Mutating a minibinder against a nuclear transport factor 2 family protein

The target was a nuclear transport factor 2 family protein from Actinomycetota. Its site was a mostly helical surface bordered by loops, mixing hydrophobic side chains and glycines with a few polar and charged residues.

Target sequence: MTTSTSTTGTSTTGTSTTGTSTAGDLGRTATVAAIYEAFGRGDVPTILSMLAEDVLWDADWADNWGQREHVDLLAPRRGHAGVSKFFTVVGGFTVHEFRVLDLLESGSQVVAEVVVDLQAPGGGRYRDEELHRWRFGPDGRVVSMRHYVDTAKHLAAGRGEDTTRR

Starting design: SEEFMRQALETLAQLKDLAEKYLRQVEASGGRNKRATRKFEDALEVYEFLKRVIEEGTLAPQGLRFTQQFVGFLKQ

In silico complex, binder last:
Amino acid sequence: MTTSTSTTGTSTTGTSTTGTSTAGDLGRTATVAAIYEAFGRGDVPTILSMLAEDVLWDADWADNWGQREHVDLLAPRRGHAGVSKFFTVVGGFTVHEFRVLDLLESGSQVVAEVVVDLQAPGGGRYRDEELHRWRFGPDGRVVSMRHYVDTAKHLAAGRGEDTTRR
Amino acid sequence: SEEFMRQALETLAQLKDLAEKYLRQVEASGGRNKRATRKFEDALEVYEFLKRVIEEGTLAPQGLRFTQQFVGFLKQ
Repeated sequence: MTTSTSTTGTSTTGTSTTGTSTAGDLGRTATVAAIYEAFGRGDVPTILSMLAEDVLWDADWADNWGQREHVDLLAPRRGHAGVSKFFTVVGGFTVHEFRVLDLLESGSQVVAEVVVDLQAPGGGRYRDEELHRWRFGPDGRVVSMRHYVDTAKHLAAGRGEDTTRR
Repeated sequence: SEEFMRQALETLAQLKDLAEKYLRQVEASGGRNKRATRKFEDALEVYEFLKRVIEEGTLAPQGLRFTQQFVGFLKQ
């Protein structure tokens, strides 16, 4: 079914265009899923298109031990330039696995439960279950993202340890 | 592969050229061009990171792709 989506000239911004059968406005959970799908194919421009220009990327922590210890993946980043730099850092890791276990939406935020298995530059490795908190602004773009991780594993892997060994 | 390494080194050279370009803009403005300052700092940071992972032999195909996309972003 094709619905004509008439955007009148008087209110074209954010116009509610209802209407195509499977294509519609993304909800917050679907936006996060789309971000992870774009990450899986290495499509940073698509990721950035879902982020506010002034997005805070681990940049709104009051106190974060991994940031004190200079864990590269937790460095505070701001804006599209900061997020693009974050992904260059990710590119120094080998991503053995990334898998979304669940997406939990409440209010204006989505929390993703994920599994990551990363080989760090310098040879360290960790496998972890993490939470990513995605907070949305009123225009439906992400305004803040935080990685909640096992900092001890990041520090050990940063020293070159294989934390996946028993 | 040799093609992968050629592309990695080409990307490294592009980052170096961009850092030098934006450094010249910073110098021409006496340090007042904040956009050029940010772009210089960004280009330099990613240049040093890419150089390190190339030297360590740890650069993965996804990492090269991300860095190439960053170069494209930085040119804007």

The 76-residue binder met this site with its second and third helices. All structures, and every verdict on whether binding rose, fell or held, were computed rather than measured.

Trial 1 made Gln69Glu in the binder's third helix, where the glutamine hydrogen-bonded to the backbone of target Gly42 and Val44 and lay against Val44 and Pro45. Predicted affinity was unchanged, and the mutation was dropped. Glutamate kept the packing but lost the hydrogen bonds, which apparently contributed little here.

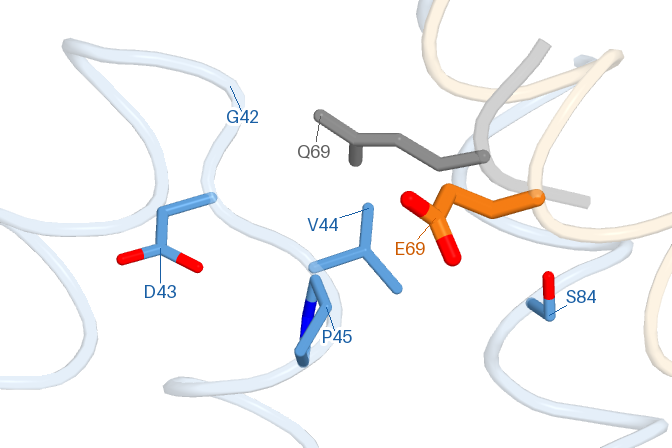
Gln69Glu near target Gly42, Val44 and Pro45, with the old side chain gray, the new one orange and target residues blue. In every panel, a dashed line is a polar contact in that particular model; the description keeps to bonds found in a majority of the models.

Trial 2 tested Val53Ala in the second helix, where valine only grazed target Gly92 and Pro121. The variant was predicted to bind about as well and was set aside. Alanine made no lasting contact, but there had probably been little to lose.

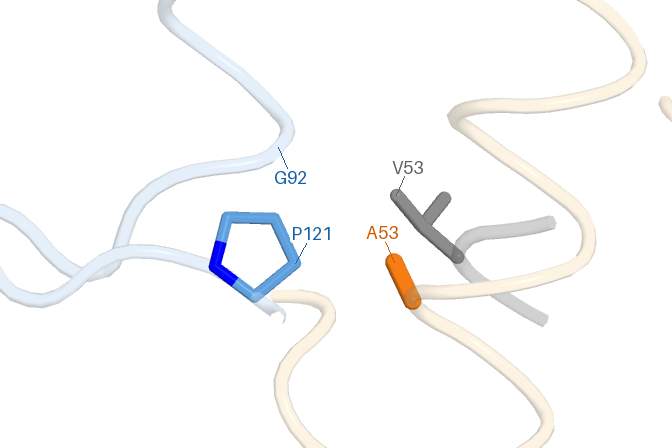
Val53Ala with target Gly92 and Pro121.

Trial 3 made Phe49Leu in the second helix, replacing a ring that rested on target Thr88, Val89 and Gly92. The predicted gain was large, and this became the best design so far. Leucine touched only Gly92, while binder Arg52 and Val53 settled against target Pro121 and Gly92. The smaller side chain may have let this end of the helix sit closer in this pose.

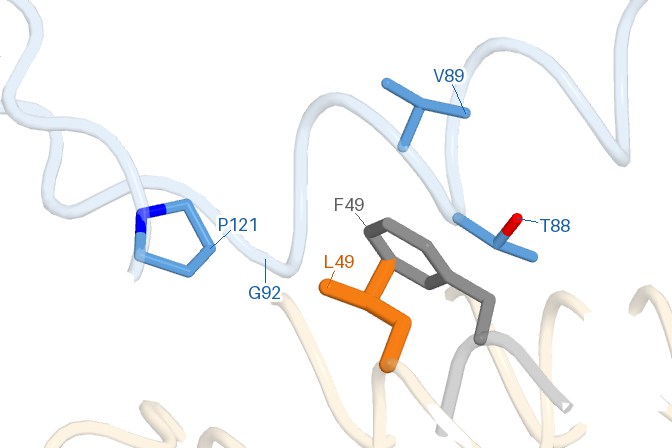
Phe49Leu with target Thr88, Val89 and Gly92.

Trial 4 combined Arg38Tyr + Phe70Glu. The second-helix arginine had no stable target contact, while the third-helix phenylalanine lay against target Ser84, Lys85 and Thr88. Predicted affinity was much lower, and both were discarded. No reliable pose emerged. Putting a charge in place of a packed ring was a plausible cause, though neither mutation was tested alone.

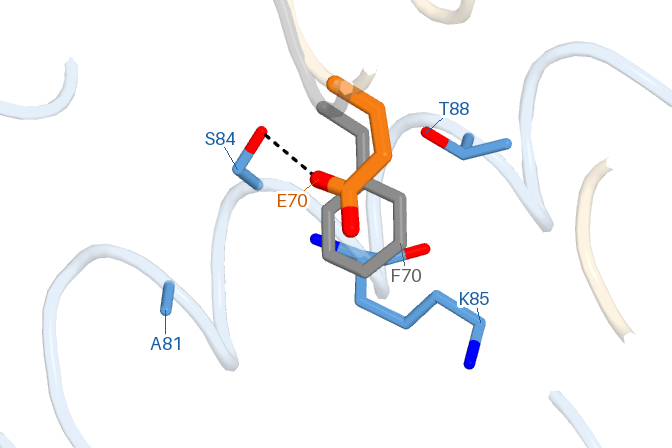
Phe70Glu with target Ser84, Lys85 and Thr88.

Trial 5 introduced Phe66Tyr in the third helix, where the ring contacted target Phe39, Gly42, Val44, Phe87 and Gly91. The variant was predicted to bind more weakly and was not kept. Tyrosine retained all those partners except Phe39, and binder Leu49 left target Gly92. The added hydroxyl may have fitted this largely nonpolar patch poorly in this pose.

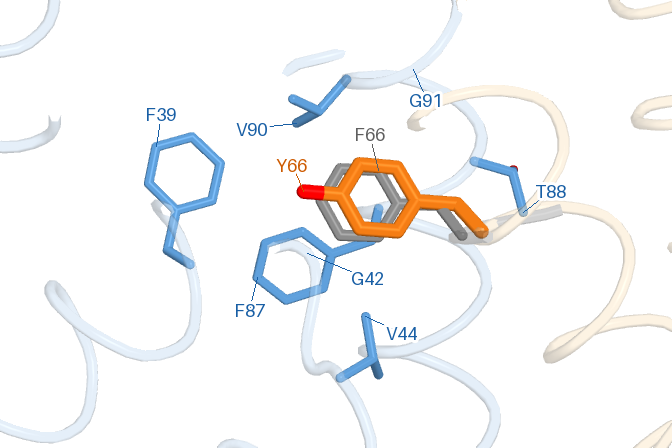
Phe66Tyr with target Phe39, Gly42, Val44, Phe87 and Gly91.

Trial 6 made Arg65Gln, changing a third-helix residue that hydrogen-bonded to the backbone of target Arg41. Predicted affinity held steady, so arginine stayed. Glutamine bonded to the backbone of both Arg41 and Gly42, but binder Leu49 and Phe73 lost some packing, perhaps cancelling any benefit.

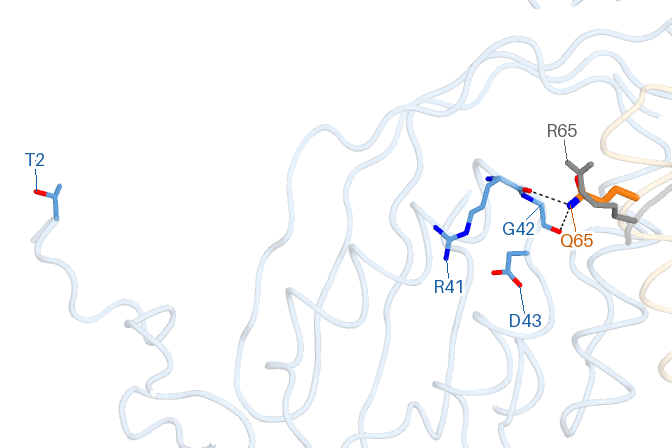
Arg65Gln with target Arg41 and Gly42.

Trial 7 tested Asn33Asp at a binder loop position with no persistent target contact. Predicted affinity was higher, and the mutation was carried forward. Aspartate made no steady contact either, so the interface did not explain the gain.

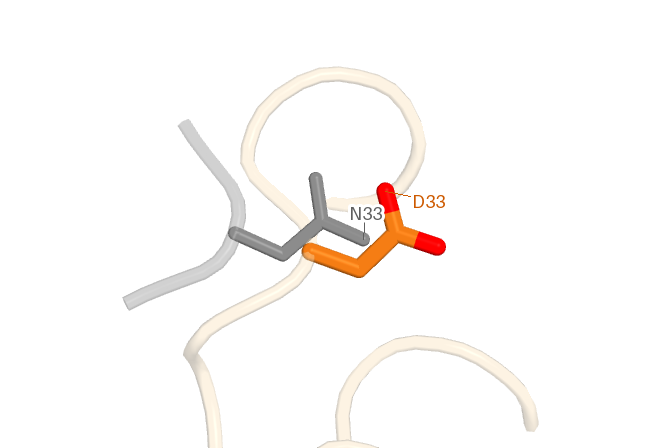
Asn33Asp, with no target residue near enough to be drawn.

Trial 8 made Asp42Glu in the second helix, where the aspartate lay against target Lys85 and formed a salt bridge with it. The variant was predicted to bind more tightly and became the best design so far. Glutamate held no lasting contact, so the bridge was evidently dispensable. Its greater preference for helices might have helped, but the contacts offered no explanation.

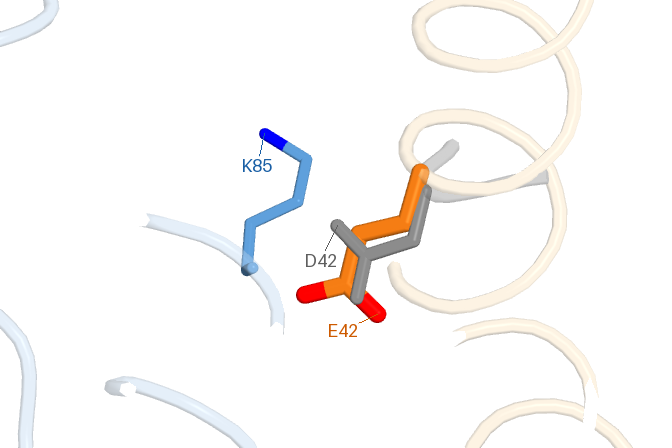
Asp42Glu with target Lys85.

Trial 9 paired Gln62Phe + Thr67Phe in the third helix. The glutamine touched target Gly42 and hydrogen-bonded to the Phe39 backbone, while the threonine just brushed Thr88. There was no predicted change in affinity, and neither was adopted. Phe62 lay on target Phe39, Gly40 and Val95, and Phe67 on Thr88, Gly91 and Gly92. Losing the hydrogen bond and some second-helix packing may have offset these additions.

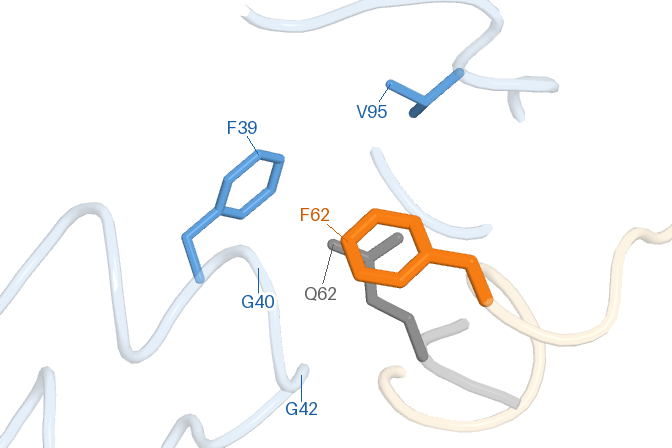
Gln62Phe with target Phe39, Gly40, Gly42 and Val95.

Trial 10 tried Phe70Trp, enlarging the ring that sat against target Ser84, Lys85 and Thr88. A large predicted loss followed, and phenylalanine stayed. The variant had no dependable pose, which suggested that being aromatic was not enough and that tryptophan was too bulky here.

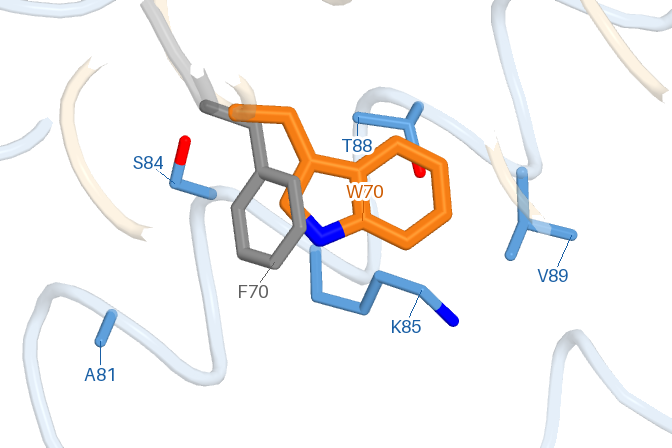
Phe70Trp, laid onto the earlier design's pose, with target Ser84, Lys85 and Thr88.

Trial 11 made Val53Leu, with the valine now resting on target Gly92. Predicted affinity was far lower, and the mutation was rejected. Leucine reached both Gly92 and Pro121, but binder Leu49 and Arg52 lost their contacts with those residues. Since alanine had been tolerated earlier, the longer side chain probably crowded out its neighbors.

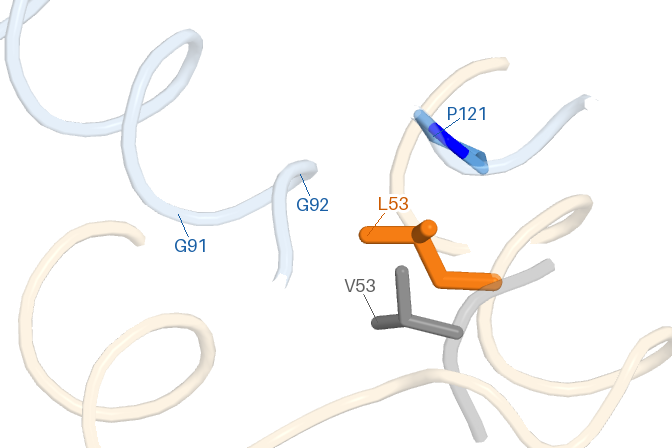
Val53Leu with target Gly92 and Pro121.

Trial 12 combined Glu56Gln + Phe66Tyr. The second-helix glutamate skimmed target Pro121 and Gly122, and the phenylalanine contacted Phe39, Gly42, Val44 and Phe87. The pair was predicted to bind much more weakly and was dropped. Gln56 hydrogen-bonded to the Pro121 backbone, while Tyr66 traded Phe39 for Gly91. The result echoed trial 5, but Gln56's share could not be separated.

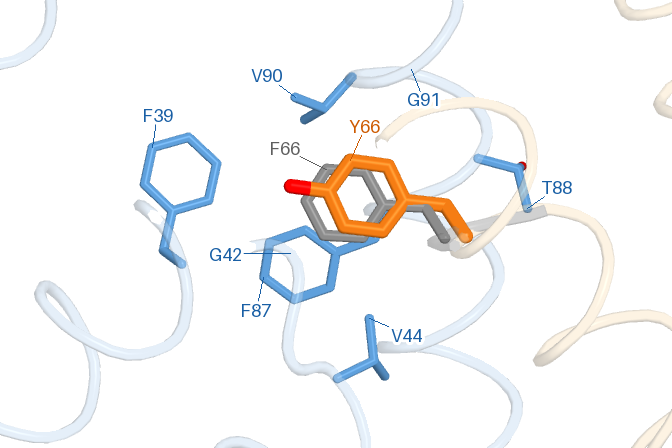
Phe66Tyr, from the pair with Glu56Gln, near target Phe39, Val44, Phe87 and Gly91.

Trial 13 joined Leu49Phe + Phe66Tyr. The leucine touched target Gly92, and the phenylalanine again contacted Phe39, Gly42, Val44 and Phe87. Predicted affinity was higher, making this the best design so far. The pose shifted: Phe49 lay on target Lys85 and Thr88, and Tyr66 on Gly42, Val44, Phe87 and Gly91. Binder Arg38 gained a salt bridge to target Glu53, and binder Glu42 reached Ala81. Both mutations had looked unfavorable in earlier backgrounds, so the gain probably depended on their combination and the new seating.

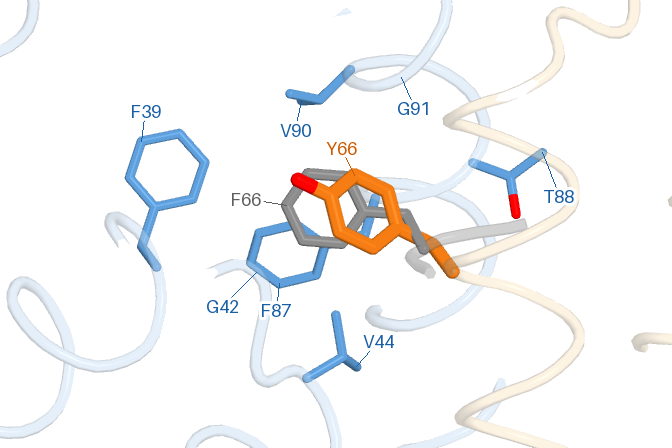
Phe66Tyr, from the pair with Leu49Phe, near target Gly42, Val44, Phe87 and Gly91.

Trial 14 made Gly63Gln in the third helix, where glycine lightly touched target Thr88 and Gly91. The predicted loss was large, so glycine remained. No trustworthy pose was found, perhaps because the helix passed too close to the target to accommodate a long side chain.

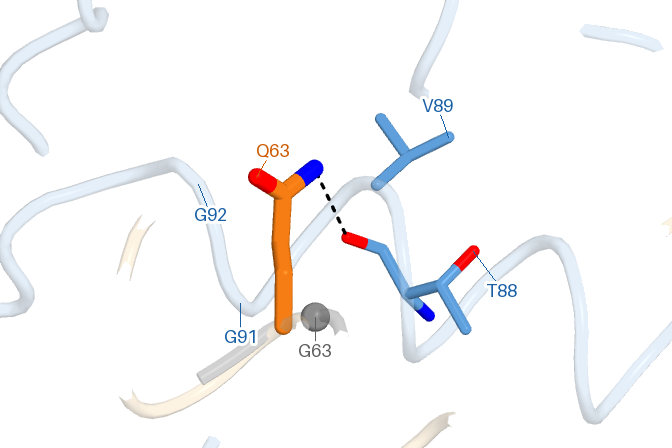
Gly63Gln with target Thr88 and Gly91.

Trial 15 tested Phe73Leu, replacing a third-helix ring that lay across target Pro45, Leu48 and His80. Predicted affinity stayed level, and the mutation was not kept. Leucine touched only Pro45, suggesting that the ring's wider reach added little.

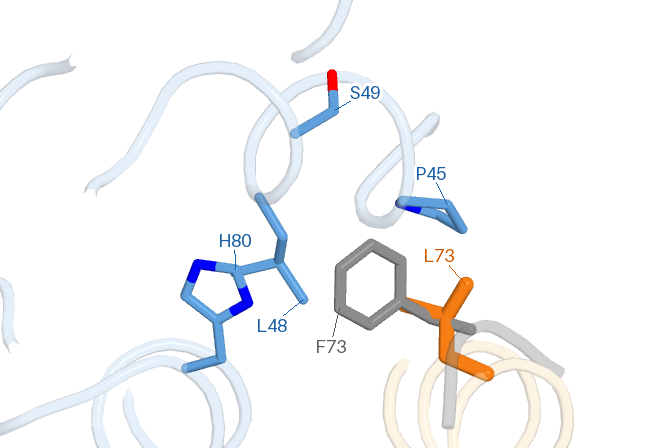
Phe73Leu with target Pro45, Leu48 and His80.

Trial 16 combined Gln7Glu + Thr67Leu. The first-helix glutamine had no stable target contact, and the threonine now hydrogen-bonded to target Thr88. The variant was predicted to bind about equally well, and both were set aside. Glu7 made no lasting contact and Leu67 only grazed Ser84 and Thr88, so the hydrogen bond seemed expendable.

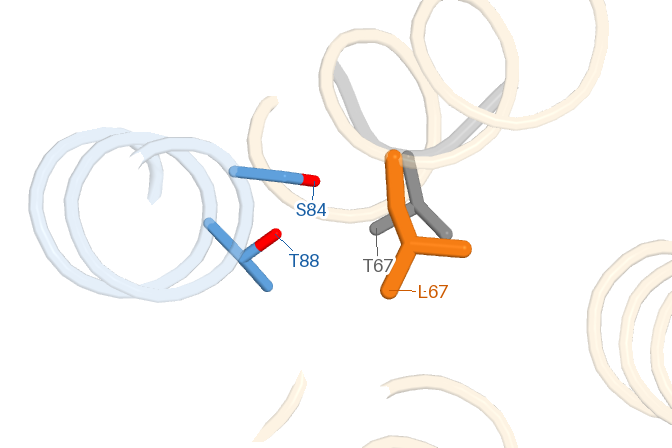
Thr67Leu with target Ser84 and Thr88.

The overall best came from trial 13 and carried Asn33Asp + Asp42Glu + Phe66Tyr, with position 49 back to phenylalanine. Its interface was confidently modelled, and its predicted affinity was much higher than the starting design's.

Final design: SEEFMRQALETLAQLKDLAEKYLRQVEASGGRDKRATRKFEEALEVYEFLKRVIEEGTLAPQGLRYTQQFVGFLKQ

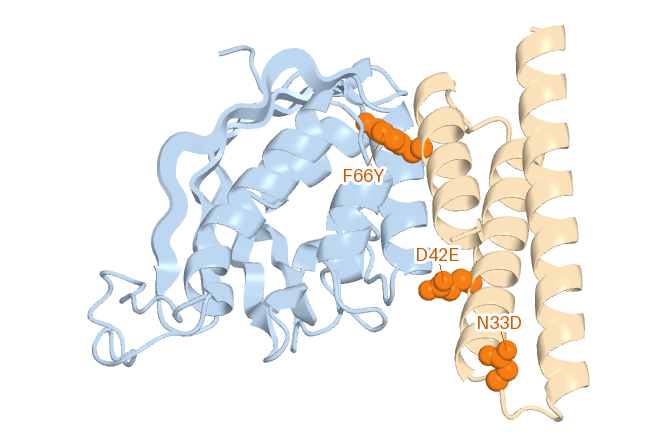
The final complex, with the target pale blue, the binder pale orange and side chains that differ from the start as orange spheres.

Against this target, the predictions favored closely fitted hydrophobic packing. Binder position 70 did best as phenylalanine, finally lying against target Leu48, His80, Ala81 and Ser84. Position 66 carried an aromatic ring over target Val44 and Phe87, and position 49 a hydrophobic side chain. These two were best chosen together, with Tyr66 favored beside Phe49, and Phe66 beside Leu49. Position 73 accepted leucine or phenylalanine against target Pro45.

The predictions also favored aspartate at binder position 33 and glutamate at 42. Binder Arg38 and Glu45 formed salt bridges with target Glu53 and Lys85 in the final model, though neither was tested alone, and the hydrogen bonds from positions 65, 67 and 69 seemed to matter little. What the predictions most disfavored was added bulk where space looked tight: tryptophan at 70, leucine at 53 and glutamine in place of Gly63, along with, less certainly, a charge at 70.